# An antibody Fv against a thioredoxin family protein

The target, a thioredoxin family protein from an Acholeplasmataceae bacterium: MVNMITYLNSLNYNKEVTLNKKRVILLFTASWCLACDEILPKYEQWAKRYSNKLEFKIVDMHKNKRIVKKYDVASSLTFLIIENKTVINRFAGMQTDETFDYFINRK

The starting antibody Fv, with its heavy and light variable domains: VH: QVKLVQSGAEVKKPGASVKVSCKASGYDSIYYEIAWVRQAPGQGLEWIGEIEVVNGNTNYAQKFQGRATMTADTSTSTVYMELSSLRSEDTAVYYCARSRINLYRYNVWGQGTTVTVSS VL: DIQMTQSPSSLSASVGDRVTITCQASQDIEGELNWYQQKPGKAPKLLIYYANKLKSGVPSRFSGSGSGTDYTFTISSLQPEDIATYYCQQAEEPPYTFGGGTKVEIK

Predicted starting complex, target first:
Amino acid sequence: MVNMITYLNSLNYNKEVTLNKKRVILLFTASWCLACDEILPKYEQWAKRYSNKLEFKIVDMHKNKRIVKKYDVASSLTFLIIENKTVINRFAGMQTDETFDYFINRK
Amino acid sequence: QVKLVQSGAEVKKPGASVKVSCKASGYDSIYYEIAWVRQAPGQGLEWIGEIEVVNGNTNYAQKFQGRATMTADTSTSTVYMELSSLRSEDTAVYYCARSRINLYRYNVWGQGTTVTVSS
Amino acid sequence: DIQMTQSPSSLSASVGDRVTITCQASQDIEGELNWYQQKPGKAPKLLIYYANKLKSGVPSRFSGSGSGTDYTFTISSLQPEDIATYYCQQAEEPPYTFGGGTKVEIK
């Protein structure tokens, strides 16, 4: 299997997000997240399907409190779409293939 | 469902090495960690170390640093743990256990591999 | 390394009794505490994660609580099938150490 998802930390955040010229999506996860066992396999599938449109990242909320504070993320299962250092879309909760496709293609 | 299937029991002499395998059966993902946990007869659980399958990064408890080596073969969905310079106190059941990265909980365990070290 | 002190090391109780097991961490683990059940000759089985989250399919008589350094596992009404050894595990930082275990028997 080819790795299509980057797990963010303080060492790679600047390279992978701030300085990244491509559109990125961040998914915020946590050990207390009840639905993460269900959504993460879908996120892996979406990373493969949409690899030419977005770069897929995951943020562990517990280990990355600075990133959480930077984007004012209140809960796990928050998705941020970032382009040119700007959050261009934000959505949360369980997603279907259809709702996810809608949100990533939203202008 | 994913199951972890471990290699069979081993009998070794002091000073030898043992290599235990842990194969994920069924569909799988690279976005998980495999930990190794051992249990000596009548004793509790002891964390040995872990490997992140996606990148091969390892982390070992200090007690096992230099003696334990963990590797992953993603083409066969198999993780290996090798323990060298065996002593009688290494006699234990060795378990592999799996967590999805960043969730920090072992949802799935292998059946265990008994390693006996005797002269 | 974070040390986990689990007590008692064993207990004996009657069917229907409330059973309580405690774990104390040598430093704040911020709720990153799991509970496992192990029956003789079997691998451990996850019951509770993140101090108080019940894994799907685990009977509701099992519960967990606590924060900081002090955590508690409770069986509200002991059943014959609950004969096992129970282990806590901190998941805050590696090595992800286990408590010494508590052997639960029926009187």

The site spanned the target's N-terminal residues M1 to Y7, the loop around S31 and W32, the helix from L34 to E44, and the region around D60 and H62. Residues are numbered sequentially along each chain, not by an antibody scheme. All structures and binding outcomes here are computational predictions, not experimental measurements. Each mutant was made from, and compared with, the best design up to that point, called the reference.

## The base of CDR-H3 and the light chain

The first swap was heavy N107E, in CDR-H3, where the asparagine had only grazed target D37. The mutant ranked lower. The glutamate put a negative charge near D37, and contacts from heavy I30 to target N3 and from heavy L103 to target C36 disappeared. Repulsion between the two carboxylates was the likely cause.

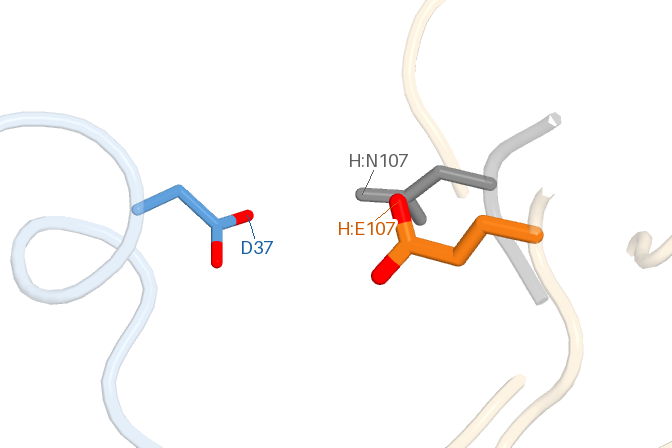
Heavy N107E beside target D37, with the old side chain in gray, the new one in orange and target residues in blue. Throughout, dashed lines are the polar contacts of just the one model drawn; the text counts only contacts that most of the models share.

Light Y49D changed a framework tyrosine that lay just within reach of target S31, C33 and L34. The predicted loss was large. The mutant could not be placed on the target with confidence, so its contacts were unknown. Replacing a ring with a short, charged group probably suited the hydrophobic surroundings of L34 poorly.

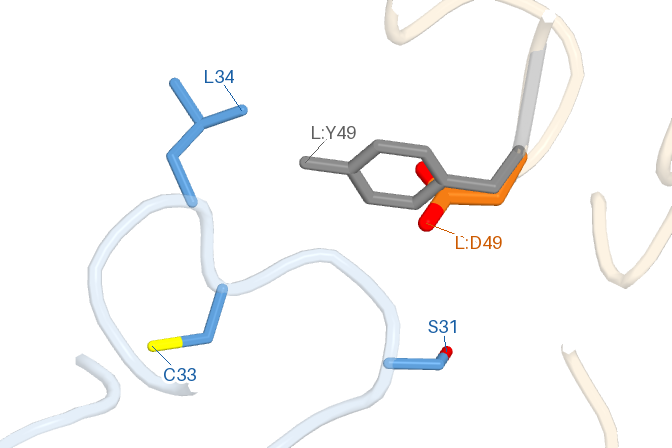
Light Y49D, overlaid on the reference's pose, with target S31, C33 and L34.

Next door in CDR-L2, light Y50L replaced a tyrosine that rested against target S31 and W32. The calculation strongly disfavored it and gave no reliable binding arrangement. Leucine is hydrophobic but branched, and it may have been a poor substitute for a flat ring beside the tryptophan.

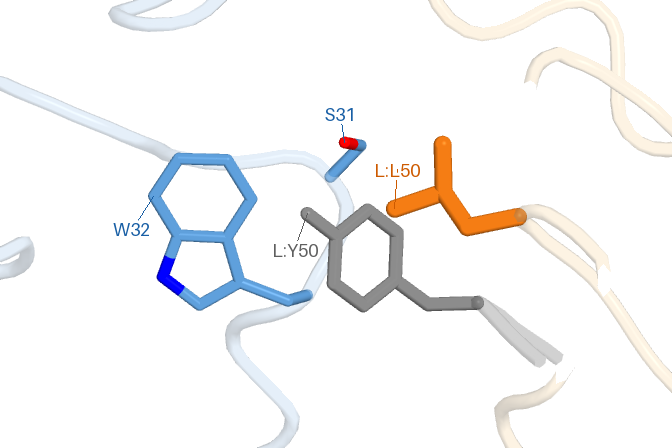
Light Y50L with target S31 and W32.

Heavy I30L, in CDR-H1, altered a residue that leaned on target M1 and N3. This swap was expected to hurt. The leucine kept M1 but no longer reached N3. The two side chains are the same size, so the position of the branch seemed to matter for fitting the target's N-terminus.

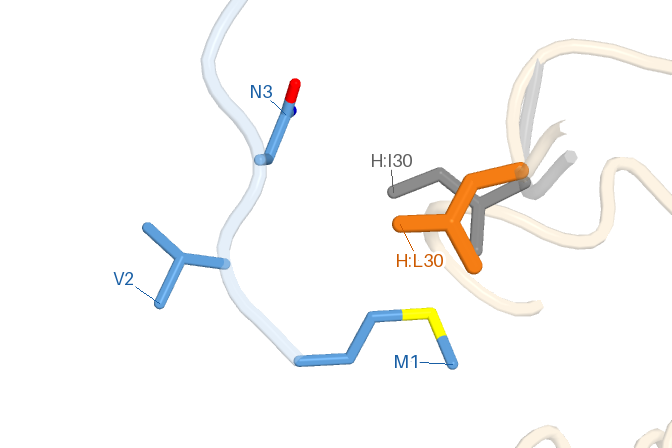
Heavy I30L with target M1, V2 and N3.

Light E32D shortened a CDR-L1 glutamate that hydrogen-bonded to target S31 and lay against H62. The mutant ranked far lower, and its placement on the target was uncertain. Since the charge was unchanged, the missing methylene may have left the side chain too short to sit between those residues.

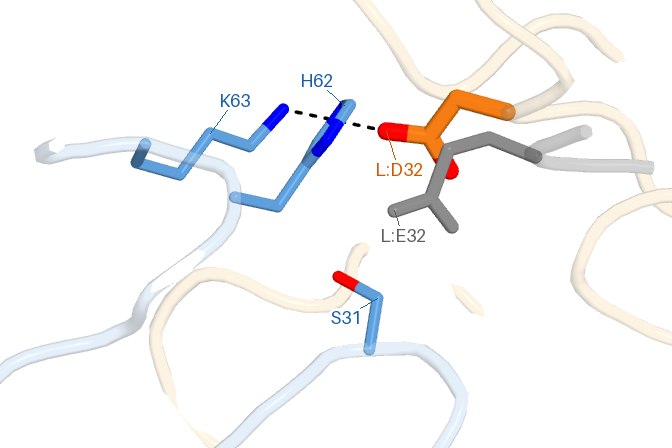
Light E32D with target S31, H62 and K63.

## The heavy loops facing D60, E44 and the N-terminus

Heavy S29A and heavy Y104F were made together. S29, in CDR-H1, had hydrogen-bonded to target E44, while Y104, in CDR-H3, had hydrogen-bonded to target D60 and touched K63. The pair was predicted to be severely damaging, and no trustworthy complex emerged. Each swap removed a hydroxyl that had served an acidic partner, a plausible cost, but their shares could not be separated.

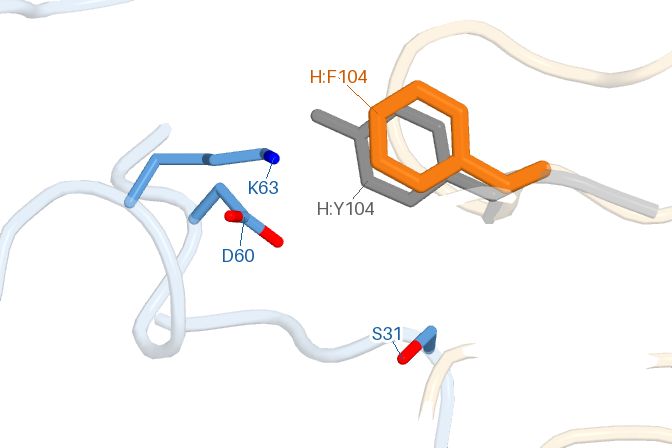
Heavy Y104F with target S31, D60 and K63.

Heavy Y104W changed that tyrosine alone, again at its contacts with target D60 and K63. The result was a predicted loss. Tryptophan stayed against K63 but made no bond to D60, and a new hydrogen bond from heavy Y27 to target E44 did not make up the difference. A bulkier ring offering D60 neither a bond nor an opposite charge probably suited this polar patch less well.

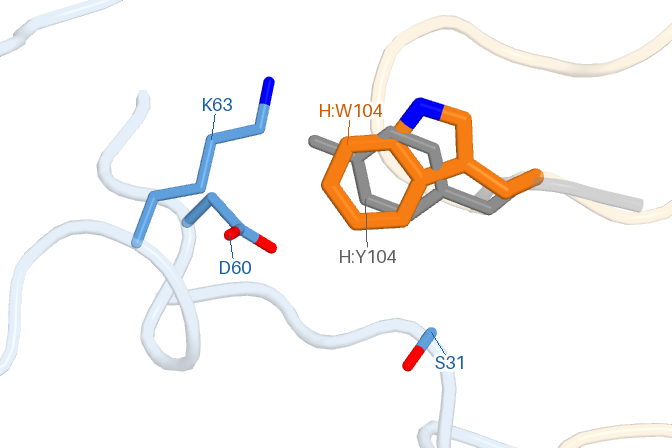
Heavy Y104W with target S31, D60 and K63.

The next mutant combined heavy Y31I with heavy N107S. Y31, in CDR-H1, had hydrogen-bonded to target N3 and the M4 backbone while lying against I5, Y7 and E44, and N107 had brushed target D37. The calculation disfavored the combination. Isoleucine kept the packing without the hydrogen bonds, and the serine had no persistent partner. Heavy R100 traded its salt bridge with target E44 for a bond to the D37 backbone, while heavy I30 and V54 gained contacts with target E44 and Y7, respectively. The lost polar links may have outweighed these additions, though neither swap was isolated.

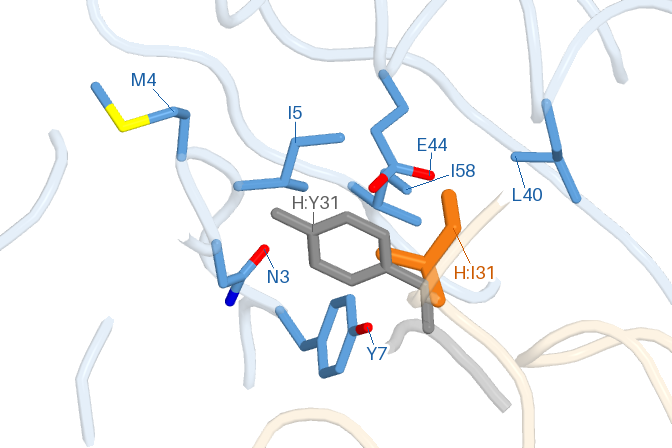
Heavy Y31I with target N3, M4, I5, Y7, L40, E44 and I58.

## The light framework, CDR-H2 and the tip of CDR-H3

Light Y49F returned to the tyrosine at the fringe of target S31, C33 and L34. The mutant ranked higher and became the reference. Phenylalanine settled against L34, and heavy D28 gained a contact with target M1. Together with the aspartate result, this suggested that the position suited a nonpolar ring, with no need for a hydroxyl.

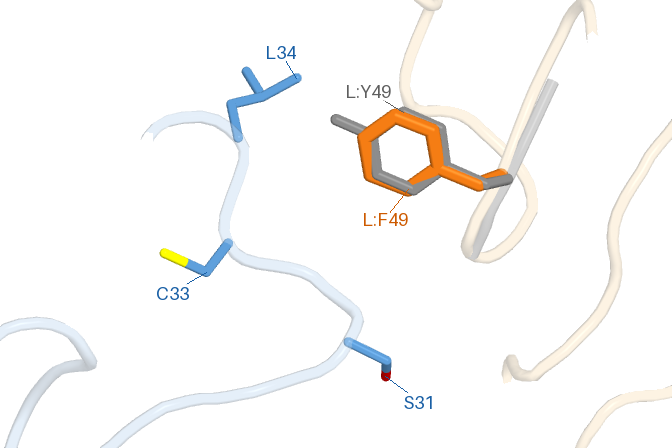
Light Y49F with target S31, C33 and L34.

Heavy E52R reversed the charge of a CDR-H2 residue that had no lasting contact with the target. It was predicted to be advantageous and was carried forward alongside light F49. The arginine had no stable target partner either, so the contacts did not explain the gain. A longer-range attraction to the site's acidic residues was one possibility.

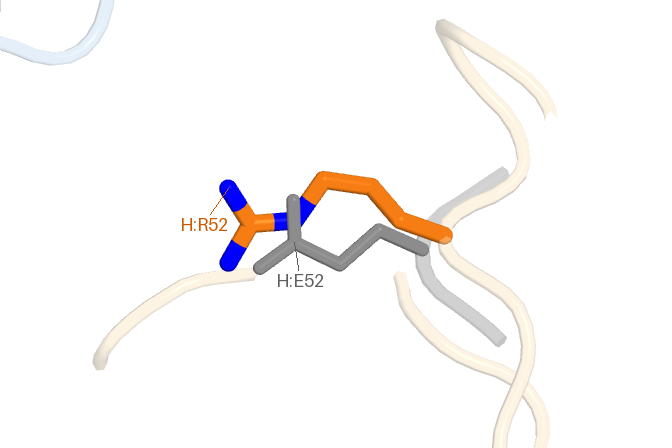
Heavy E52R, with no target residue near enough to be drawn.

Heavy N102H and heavy Y104K came together in CDR-H3, where N102 had touched target D60 and Y104 had hydrogen-bonded to it. The pair gave a predicted gain, and both swaps joined the reference. Histidine spanned target Y7 and D60, whereas lysine only skimmed S31 and H62. Heavy Y27 gained packing with target P41, and heavy N107 a hydrogen bond to D37. Contacts were lost between heavy L103 and target L40, light E32 and target H62, and light E92 and target K63.

The histidine's wider coverage or the added positive charge might have helped, but neither swap could be credited alone. The tyrosine's bond to D60 was evidently dispensable in this combination.

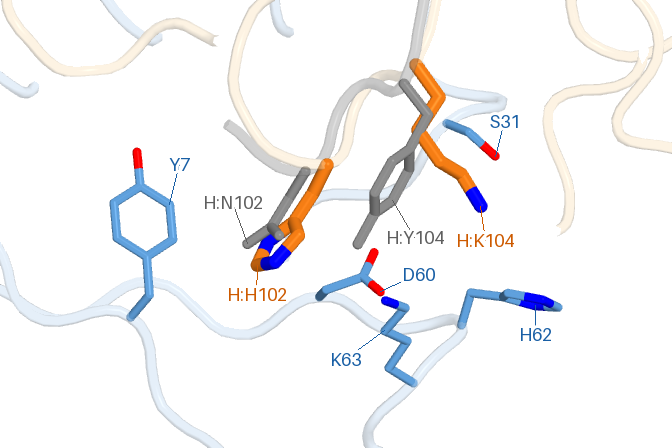
Heavy N102H and Y104K with target Y7, S31, D60, H62 and K63.

## CDR-H1 and CDR-L1 at the two ends of the site

Heavy Y27K replaced a CDR-H1 tyrosine that by then lay against target P41 and E44 and hydrogen-bonded to E44. The swap was predicted to be tolerated, with about the same ranking, and the reference stayed as it was. Lysine made only a glancing contact with target Q45. The tyrosine's contacts therefore seemed to add little, or the new charge offset their loss.

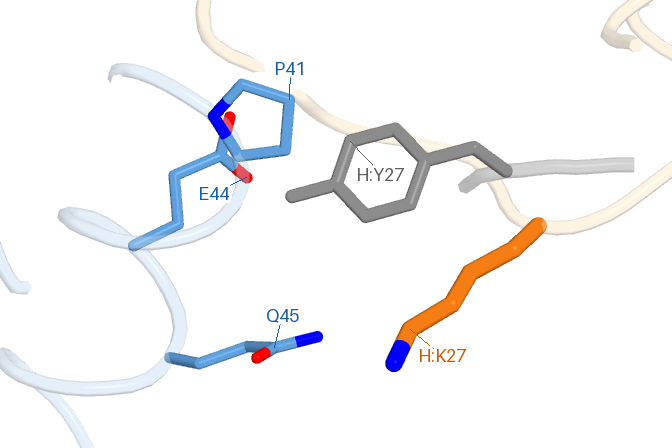
Heavy Y27K with target P41, E44 and Q45.

Light E30Q removed the charge from a CDR-L1 residue resting on target H62. The ranking hardly moved, and the swap was not kept. Glutamine made the same contact, which suggested that shape mattered more than charge here. The starting design's salt bridge from light E30 to target K65 was already absent from the reference.

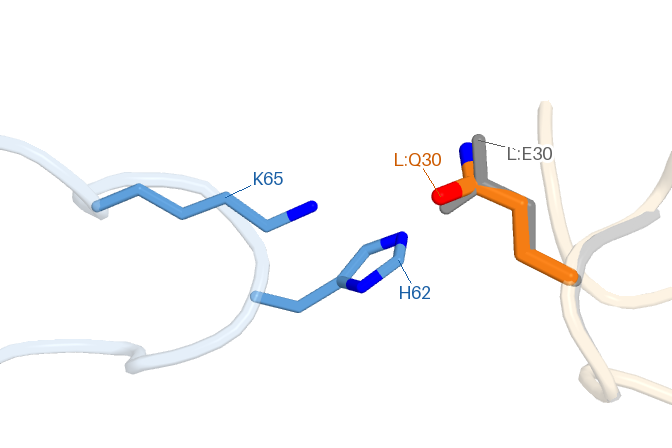
Light E30Q with target H62 and K65.

Heavy I101L was paired with light E32H. The CDR-H3 isoleucine had lain against target Y7, and the glutamate had hydrogen-bonded to target S31. This mutant was expected to bind less well. Yet leucine retained Y7, and histidine kept the bond to S31 while adding contact with H62. The contacts did not account for the loss, and either swap could have been responsible.

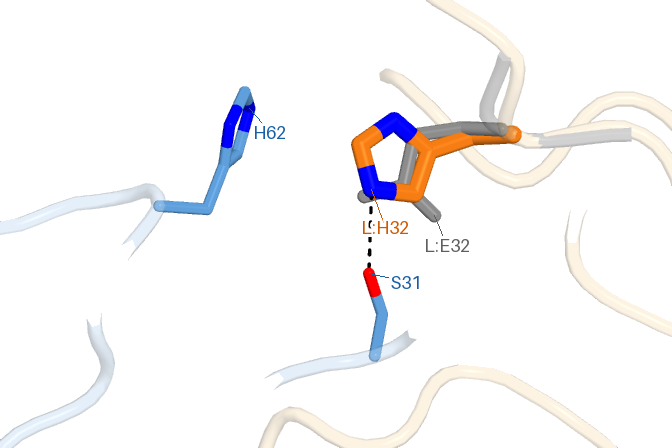
Light E32H with target S31 and H62.

Heavy Y31F removed just the hydroxyl from a tyrosine that, in this reference, hydrogen-bonded to target N3 and the backbone of M4 and I5, and packed against I5, Y7 and E44. It ranked lower. Phenylalanine touched N3, I5, Y7 and E44 but formed none of the hydrogen bonds, while heavy L103 regained target L40. With the ring's packing preserved, the missing bonds were the likeliest explanation.

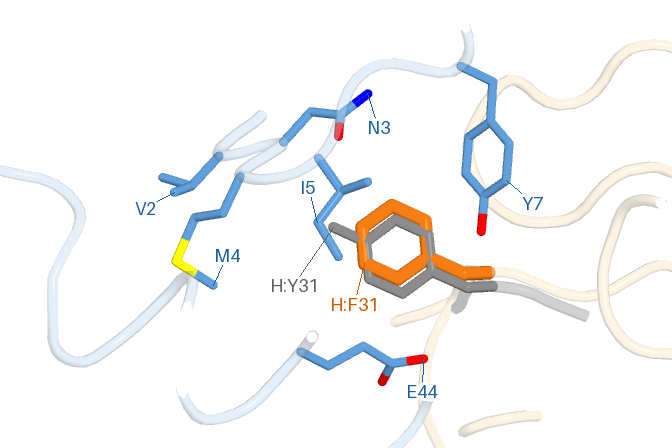
Heavy Y31F with target V2, N3, M4, I5, Y7 and E44.

Heavy Y31T put a much shorter hydroxyl-bearing residue in place of the same tyrosine, with its bonds to target N3, M4 and I5 and its packing against I5, Y7 and E44. A large predicted loss followed. Threonine touched Y7 and hydrogen-bonded to E44, but no longer reached N3, M4 or I5. Heavy Y27 lost its P41 packing and its bond to E44, heavy R100 moved its salt bridge from target E44 to D37, and heavy L103 regained L40. The position apparently needed both a hydroxyl and a ring long enough to deliver it.

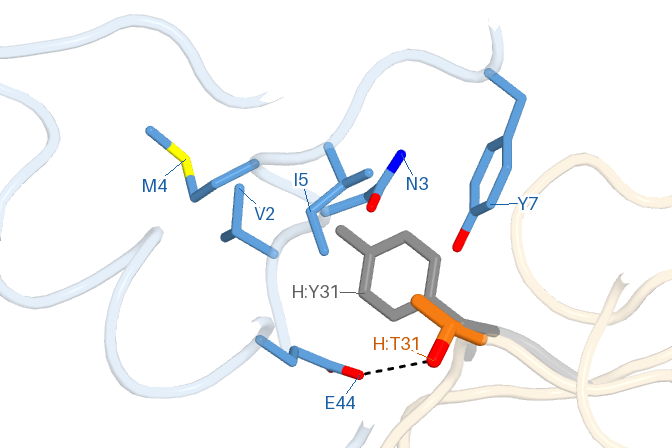
Heavy Y31T with target V2, N3, M4, I5, Y7 and E44.

Light E32Y placed an aromatic residue where glutamate had hydrogen-bonded to target S31. The calculation disfavored it. Tyrosine lay against S31 and H62 and bonded to H62 instead. Heavy H102 gained a backbone hydrogen bond to target S31, while light E30 lost its contact with H62. The ring may have crowded its neighbor. Across the variants at this position, glutamate's combination of length and charge seemed to fit best, though the contacts alone did not establish why.

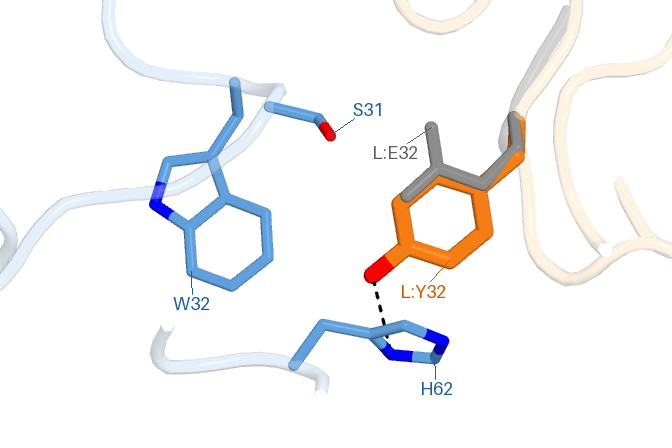
Light E32Y with target S31, W32 and H62.

## The whole interface

The best design carried light Y49F and heavy E52R, N102H and Y104K. It ranked far higher than the start, and its interface was predicted with confidence.

Its sequence: VH: QVKLVQSGAEVKKPGASVKVSCKASGYDSIYYEIAWVRQAPGQGLEWIGEIRVVNGNTNYAQKFQGRATMTADTSTSTVYMELSSLRSEDTAVYYCARSRIHLKRYNVWGQGTTVTVSS VL: DIQMTQSPSSLSASVGDRVTITCQASQDIEGELNWYQQKPGKAPKLLIFYANKLKSGVPSRFSGSGSGTDYTFTISSLQPEDIATYYCQQAEEPPYTFGGGTKVEIK

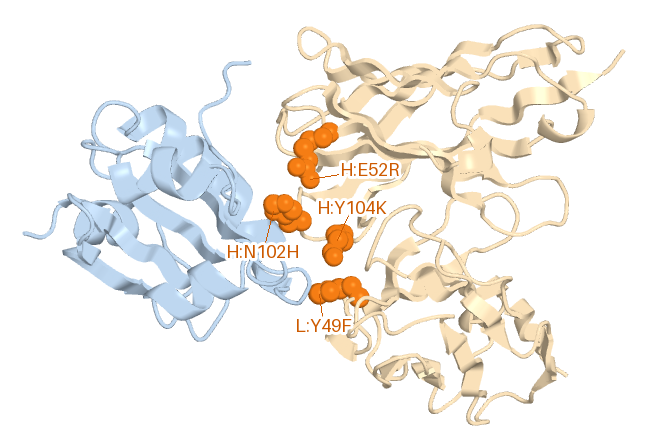
The final complex, with the target in pale blue, the Fv in pale orange and the side chains that differ from the start as orange spheres.

At the target's N-terminus, the predictions favored tyrosine at heavy 31, supplying both packing and hydrogen bonds, and isoleucine over leucine at heavy 30. Around target S31, W32 and L34, they favored a nonpolar ring at light 49, tyrosine at light 50 and glutamate at light 32.

The target's acidic residues were met by hydrogen-bond donors and positive charges: heavy S29 and R100 at E44, and heavy R105 and N107 at D37. Neither arginine was swapped, so their importance was inferred from contacts alone. The calculation also favored arginine at heavy 52, away from direct contact, and histidine at heavy 102 together with lysine at heavy 104. Heavy 27 and light 30 each tolerated the one alternative tried.

The predictions argued against placing acids beside target D37 or L34, shortening light E32 or giving it a ring, replacing light Y50 with leucine or heavy Y104 with tryptophan, and stripping either the hydroxyl or the ring from heavy Y31.